User: The target is a PadR N-terminal domain-containing transcription regulator from Halorientalis. What site does my 80-residue minibinder cover?

Target sequence: MTEGESSTTTDVTYPDLSAFQRDVLIILRRLESSDEDSYGLAIKRHLEDRYDDDVNHGRLYPNLDELVELGLVERGEIDKRTNRYTLTADGLALLQSHADSLDELLD

Starting binder: SESEYSDLIAEKLYDIYYNVKLVEDPKEKYLYVEDFFKIYNAARKYIPENEKEELEKLYKKMIKLREEILKEIEEQEKNQ

Predicted complex (target, then binder):
Amino acid sequence: MTEGESSTTTDVTYPDLSAFQRDVLIILRRLESSDEDSYGLAIKRHLEDRYDDDVNHGRLYPNLDELVELGLVERGEIDKRTNRYTLTADGLALLQSHADSLDELLD
Amino acid sequence: SESEYSDLIAEKLYDIYYNVKLVEDPKEKYLYVEDFFKIYNAARKYIPENEKEELEKLYKKMIKLREEILKEIEEQEKNQ
Repeated sequence: MTEGESSTTTDVTYPDLSAFQRDVLIILRRLESSDEDSYGLAIKRHLEDRYDDDVNHGRLYPNLDELVELGLVERGEIDKRTNRYTLTADGLALLQSHADSLDELLD
Repeated sequence: SESEYSDLIAEKLYDIYYNVKLVEDPKEKYLYVEDFFKIYNAARKYIPENEKEELEKLYKKMIKLREEILKEIEEQEKNQ
């Protein structure tokens, strides 16, 4: 009912995302915090470290594209044919909202 | 190594493919299509056989997208 006041550019909520998509958002935040360029291969390698297993290109890139279409991730060019993927304000707000709900639960 | 080369090539090909979807002008889309094929054709003989299947699937998707873009260009030129 009053939900539209805090995130005016998207109605996407954390439960709407797959577990893999949620992990992509987390990795993007970690790359930002460590001041690393967030190109696709960097994301792939960090996800592989998280899962201790390979992450398929065909899984990663369509999910990155969906997150871009949802307005949670921004795609920008590093050079002519390599993109950087970063959290939008909406993407960060979605992660923060989820973190706040977990804090309330775990009180 | 060959694995790192394949990962780099896949990154570029996927990035180009999805960037086509965000471009409105079909003539500009076609420049991305040409760049995709240039990269794929130059790289294909250096990619390990066990990794070629995924990239060939993406290549076939780009061929289909090229056909759609060419039709858009023809329609645009008819309606000018």

Advisor: The site runs from a helical patch around target L41, H57 and Y61 to the strands and loop around R81 and N83. The binder's first helix lies across it, with support from the second and third. Every structure and binding outcome discussed here is a computed prediction, not a measurement. Each step is compared with the best design so far, called the template.

User: What happens with K to Q at position 12 and Y to E at position 14?

Advisor: The pair gives a large predicted loss. In the template's first helix, K12 hydrogen-bonds to target T82, and Y14 rests against target H57 and Y61. Trading that ring for a charge plausibly removes useful packing, but the variant cannot be placed reliably and neither mutation is tested alone.

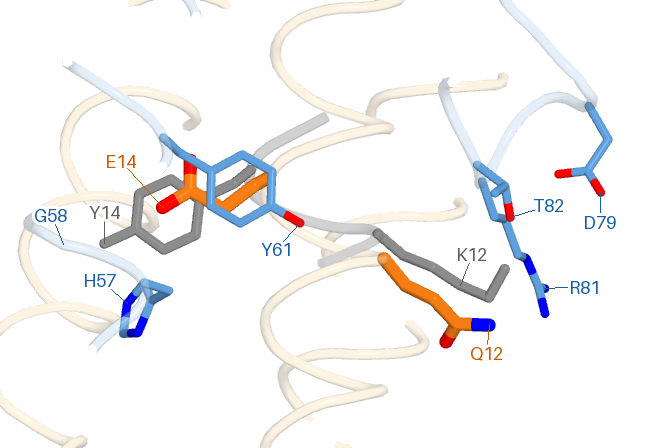
Y to E at 14 and K to Q at 12 near target H57, Y61 and T82, with old side chains gray, new ones orange and target residues blue. These views use one predicted model apiece and draw its polar contacts as dashes; the text counts only contacts that most of the models share.

User: And D to R at position 7 with E to R at position 54?

Advisor: This scores far below the template. Binder D7 forms a salt bridge with target K44, while E54, on the third helix, meets target H57 and the G58 backbone. No dependable pose emerges for the variant, though repulsion between the new R7 and target K44 is a reasonable guess.

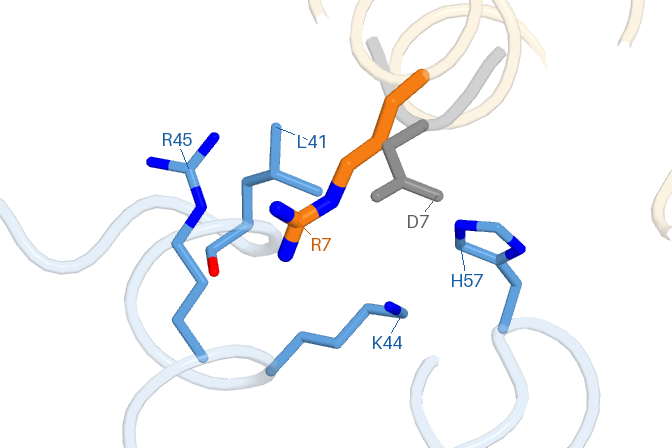
D to R at 7, overlaid on the earlier pose, near target K44, R45 and H57.

User: What about E to A at position 11 alone?

Advisor: That is a predicted gain, and it becomes the template. The glutamate hydrogen-bonds to the backbone of target G40 and L41 and leans on L41 and Y61; alanine only grazes target H57 and Y61. Binder Y14 now also reaches target G58. Perhaps enclosing the glutamate costs more in these surroundings than its bonds repay.

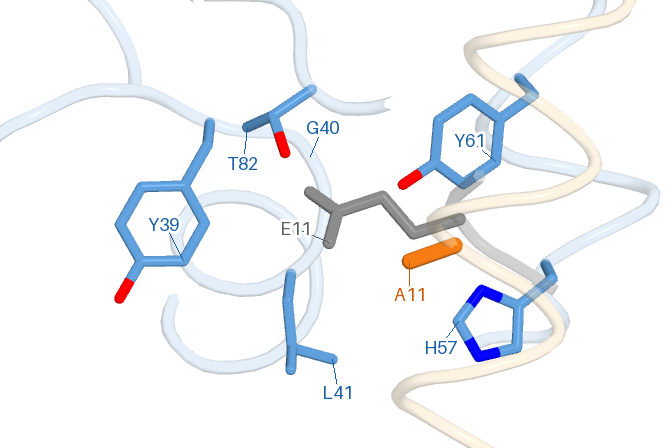
E to A at 11 near target G40, L41, H57 and Y61.

User: Next, A to M at position 10 and E to D at position 54?

Advisor: The design scores above the template, and both mutations carry forward. Methionine offers target H57 a larger nonpolar surface than alanine. The shorter acid at 54 sits against target G58, giving up the backbone hydrogen bond and the H57 contact. Elsewhere, binder D7, K12 and N19 add contacts with target H57, R81 and D79, respectively. Either mutation could be responsible.

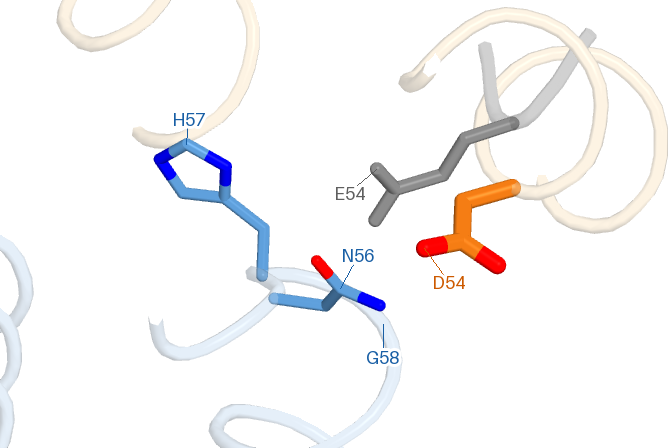
E to D at 54 near target N56, H57 and G58.

User: How do A to V at position 11 and D to Y at position 15 fare?

Advisor: They bring a large predicted loss, with no trustworthy placement. Binder D15 hydrogen-bonds to target N83 and Y85. A bulky tyrosine there, with branched valine a helical turn away, may crowd the face that approaches the target.

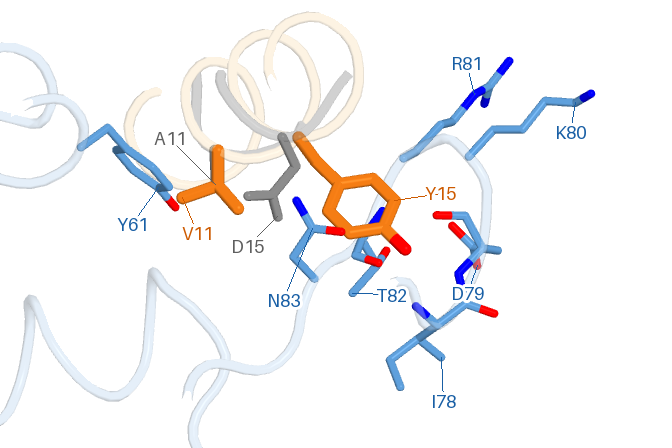
D to Y at 15 and A to V at 11, overlaid on the earlier pose, near target Y61, T82 and N83.

User: Take D to L at position 7, I to M at position 16 and D to N at position 54.

Advisor: That step falls far below the template. Leucine still meets target H57 but cannot form the aspartate's salt bridges with target K44 and R45. Binder positions 16 and 54 keep their partners, target R81 and G58, so the lost charge at 7 is a likely cause, although binder N19 also loses contacts.

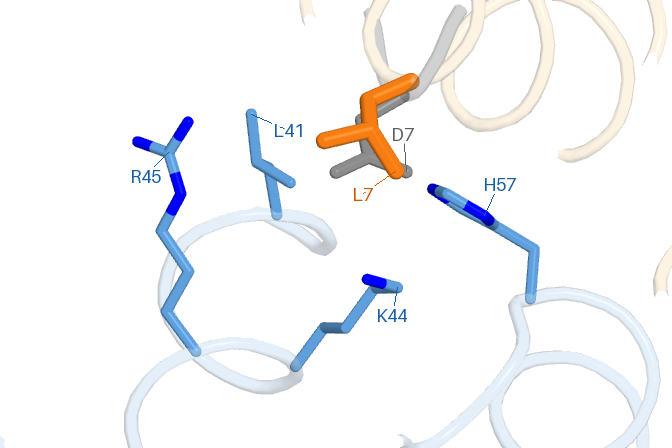
D to L at 7 near target K44, R45 and H57.

User: What of E to Q at position 4 and A to E at position 11?

Advisor: The result is a predicted loss. Binder position 4 gives up a faint contact with target R45, and E11 regains its bonds to the backbone of target G40 and L41. This agrees with the earlier preference for alanine, though position 4 may contribute.

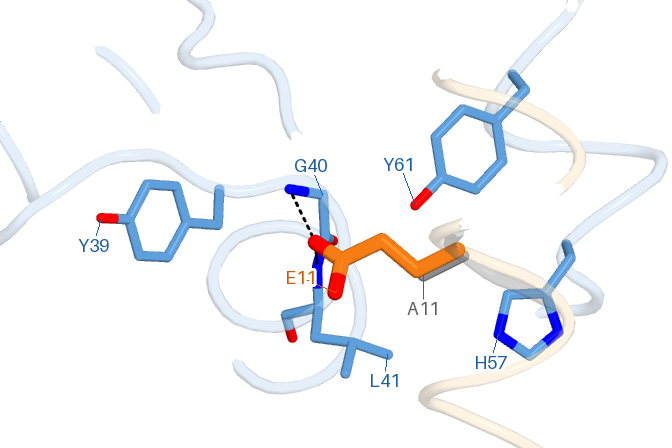
A to E at 11 near target G40, L41 and Y61.

User: And A to D at position 11 by itself?

Advisor: It scores below the template, so alanine stays. Aspartate nestles against target G40 and L41 and hydrogen-bonds to the L41 backbone and Y61, which hardly explains a loss. However, binder D15 now also bonds to target Y61, so the neighboring acids may repel each other.

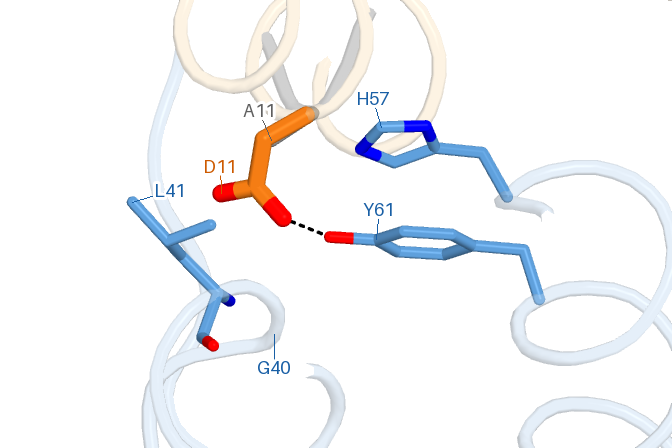
A to D at 11 near target G40, L41, H57 and Y61.

User: What follows from K to D at position 12, Y to K at position 18 and N to L at position 19?

Advisor: A large predicted loss follows, and the pose is uncertain. In the template, K12 lies against target R81, Y18 covers target Y61, D65 and R75, and N19 hydrogen-bonds to target N83 and the D79 and K80 backbone. Lysine lacks the ring and leucine the polar amide, so several supports may fail together.

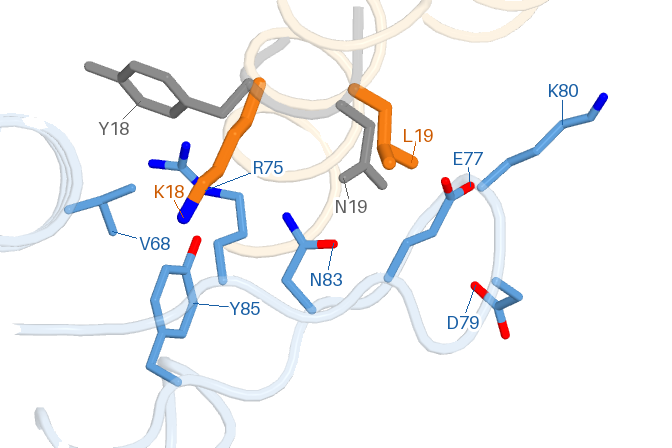
N to L at 19 and Y to K at 18, overlaid on the earlier pose, near target R75, E77 and N83.

User: How about A to D at position 11, D to A at position 15 and K to E at position 57?

Advisor: Together they give a predicted gain and form the new template. Binder D11 fits among target G40, L41, H57 and Y61, hydrogen-bonding to the L41 backbone, H57 and Y61. Binder A15 rests on target T82 without the old bonds to N83 and Y85, while binder N19 gains contacts with target T82 and N83. Binder position 57 has no lasting target contact before or after.

Since aspartate at 11 alone is a loss, removing the nearby acid at 15 plausibly lets it pay off, though an effect from binder position 57 is not excluded.

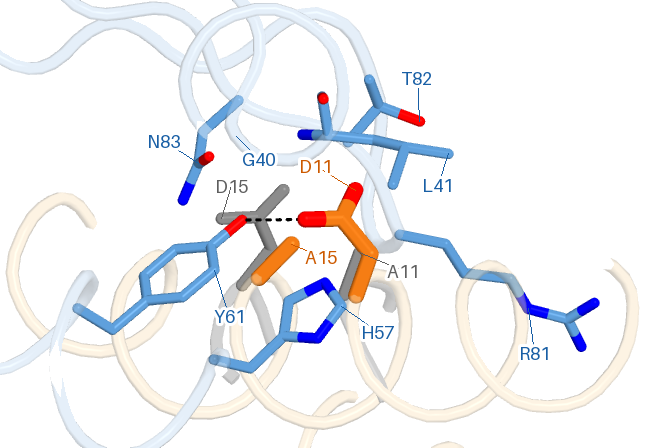
D to A at 15 and A to D at 11 near target L41, H57, Y61 and T82.

User: Then D to S at position 11, L to D at position 22 and Y to D at position 32?

Advisor: This lands below the template. Serine retains only a contact with target L41. Binder L22 lies along the target strand at R75, G76 and E77, whereas aspartate just brushes R75. On the second helix, D32 gains a salt bridge with target K80 but loses tyrosine's hydrogen bond to target E77. The new charge pair apparently cannot cover the losses.

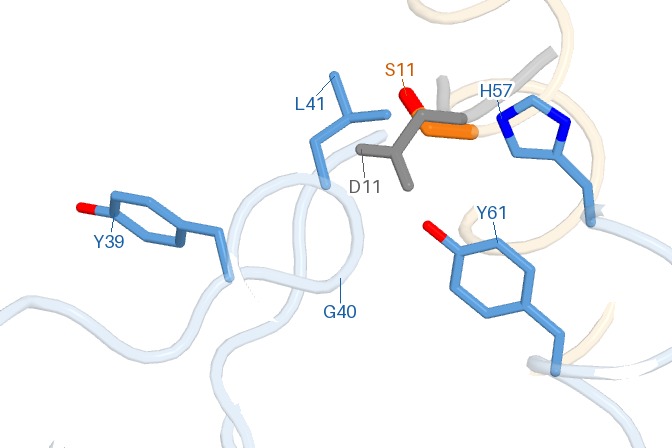
D to S at 11 near target G40, L41, H57 and Y61.

User: What about D to R at position 7, D to E at position 11 and Y to E at position 14?

Advisor: The predicted loss is large, and no reliable complex results. Arginine replaces the acid paired with target K44 and R45, and glutamate replaces the ring over target H57, G58 and Y61. Both mutations appear in earlier large losses, so little can be inferred about position 11.

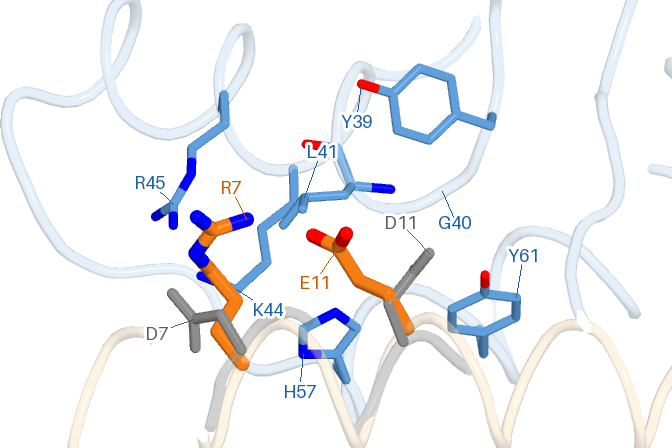
D to E at 11 and D to R at 7, overlaid on the earlier pose, near target L41, K44 and R45.

User: And D to I at position 11, K to H at position 21 and L to N at position 22?

Advisor: These score far below the template. Isoleucine touches target L41, H57 and Y61, but its side chain cannot hydrogen-bond. Histidine drops the lysine's salt bridge to target D65, and asparagine scarcely reaches target E77. Lost polar pairing and lost strand packing may both matter.

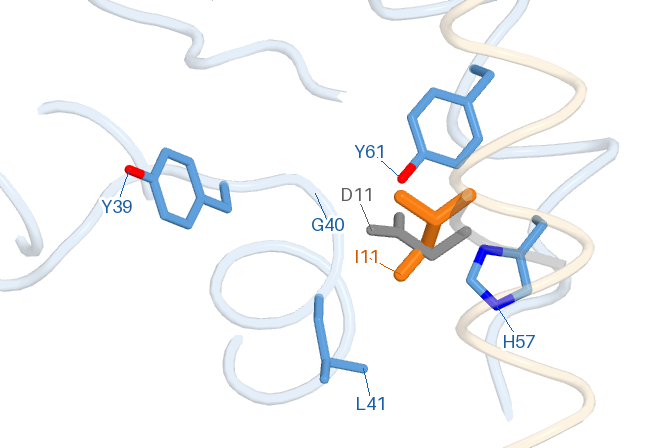
D to I at 11 near target L41, H57 and Y61.

User: Consider K to M at position 12, A to P at position 15 and L to Q at position 22.

Advisor: That is a predicted loss. Methionine keeps the contact with target R81, and proline adds target Y61 and R81 to T82, but glutamine mostly leaves the strand. Binder D11 also loses target G40 and H57. Proline tends to distort helices, which might explain that shift.

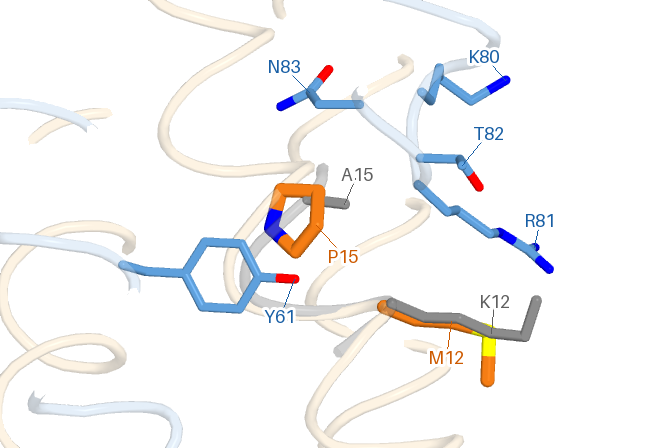
A to P at 15 and K to M at 12 near target Y61, R81 and T82.

User: What do D to E at position 11 and D to F at position 54 do?

Advisor: They put the design far below the template. Glutamate bonds to the target G40 backbone and touches Y61, but loses aspartate's bonds to target L41, H57 and Y61. Phenylalanine sits more fully on target N56 and G58, yet binder N19 loses contacts and K21 loses its salt bridge. Either larger side chain may displace the first helix.

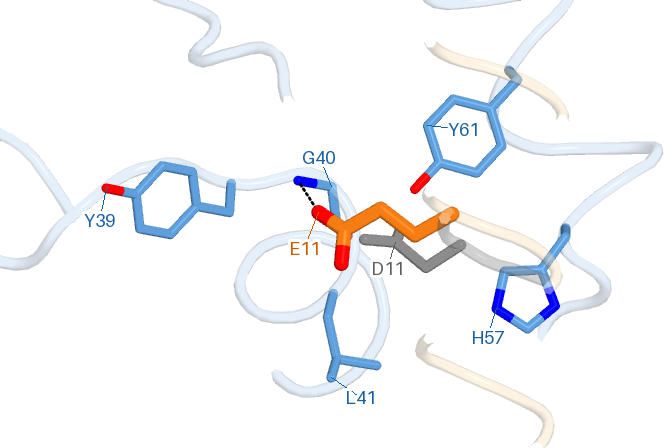
D to E at 11 near target G40, L41, H57 and Y61.

User: How about Y to T at position 18, L to I at position 31 and Y to L at position 32?

Advisor: This step is a large predicted loss. Threonine keeps target R75 but misses Y61 and D65. Binder position 31 loses a marginal contact with target K80, and L32 keeps K80 but loses target E77. Binder D11 also slips from target G40 and H57, suggesting that one or both tyrosines help seat the binder.

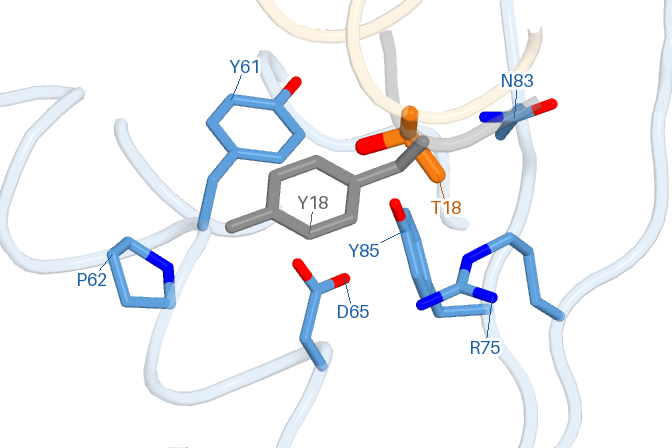
Y to T at 18 near target Y61, D65 and R75.

User: And I to V at position 16, N to H at position 19 and L to I at position 22?

Advisor: The variant scores far below the template. Valine still meets target R81, but isoleucine holds only R75 of the target strand. Histidine hydrogen-bonds to target E77 and N83 while losing asparagine's backbone bonds to target D79, K80 and T82. Binder D11 and A15 lose packing too. The compact amide probably fits this loop better, although no step isolates it.

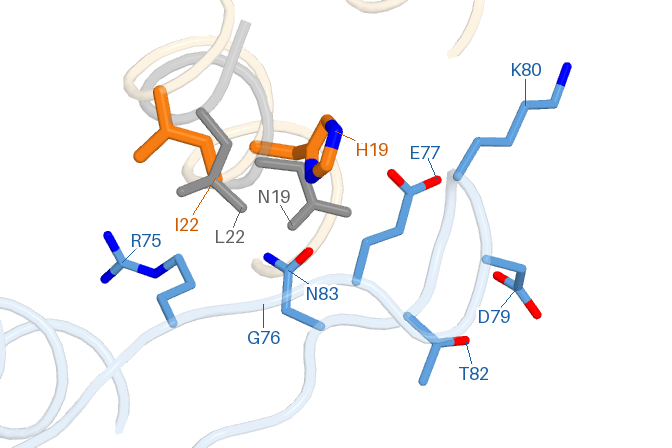
N to H at 19 and L to I at 22 near target R75, E77, D79 and N83.

User: Which design is best overall?

Advisor: It is the current template, which scores far above the start. It carries A to M at position 10, E to D at position 11, D to A at position 15, E to D at position 54 and K to E at position 57, and its interface is predicted with confidence.

Final binder: SESEYSDLIMDKLYAIYYNVKLVEDPKEKYLYVEDFFKIYNAARKYIPENEKEDLEELYKKMIKLREEILKEIEEQEKNQ

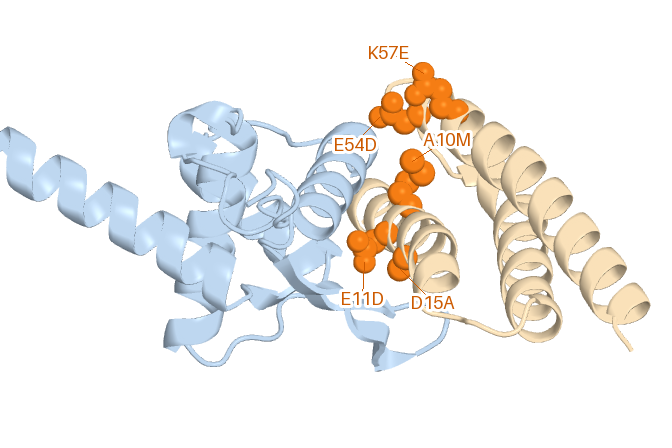
The final complex, with the target pale blue, the binder pale orange and side chains that differ from the start as orange spheres.

User: So what does this target want from a binder?

Advisor: The predictions favor a first helix with an acid at 7 facing target K44 and R45, methionine at 10 against target H57, and tyrosines at 14 and 18 around target Y61. They favor aspartate at 11 when 15 is alanine; with aspartate at 15, alanine at 11 scores above either acid.

Further along, they favor asparagine at 19 for the target's loop backbone, lysine at 21 for target D65, and leucine at 22 and tyrosine at 32 near target E77. Binder K12, I16, D35 and I39 surround target R81.

They disfavor acids at both 11 and 15, losing the charge at 7, replacing the interface tyrosines, tyrosine or proline at 15, and polar residues at 22. Most of these preferences come from combined mutations, so they are less certain than those isolated at position 11.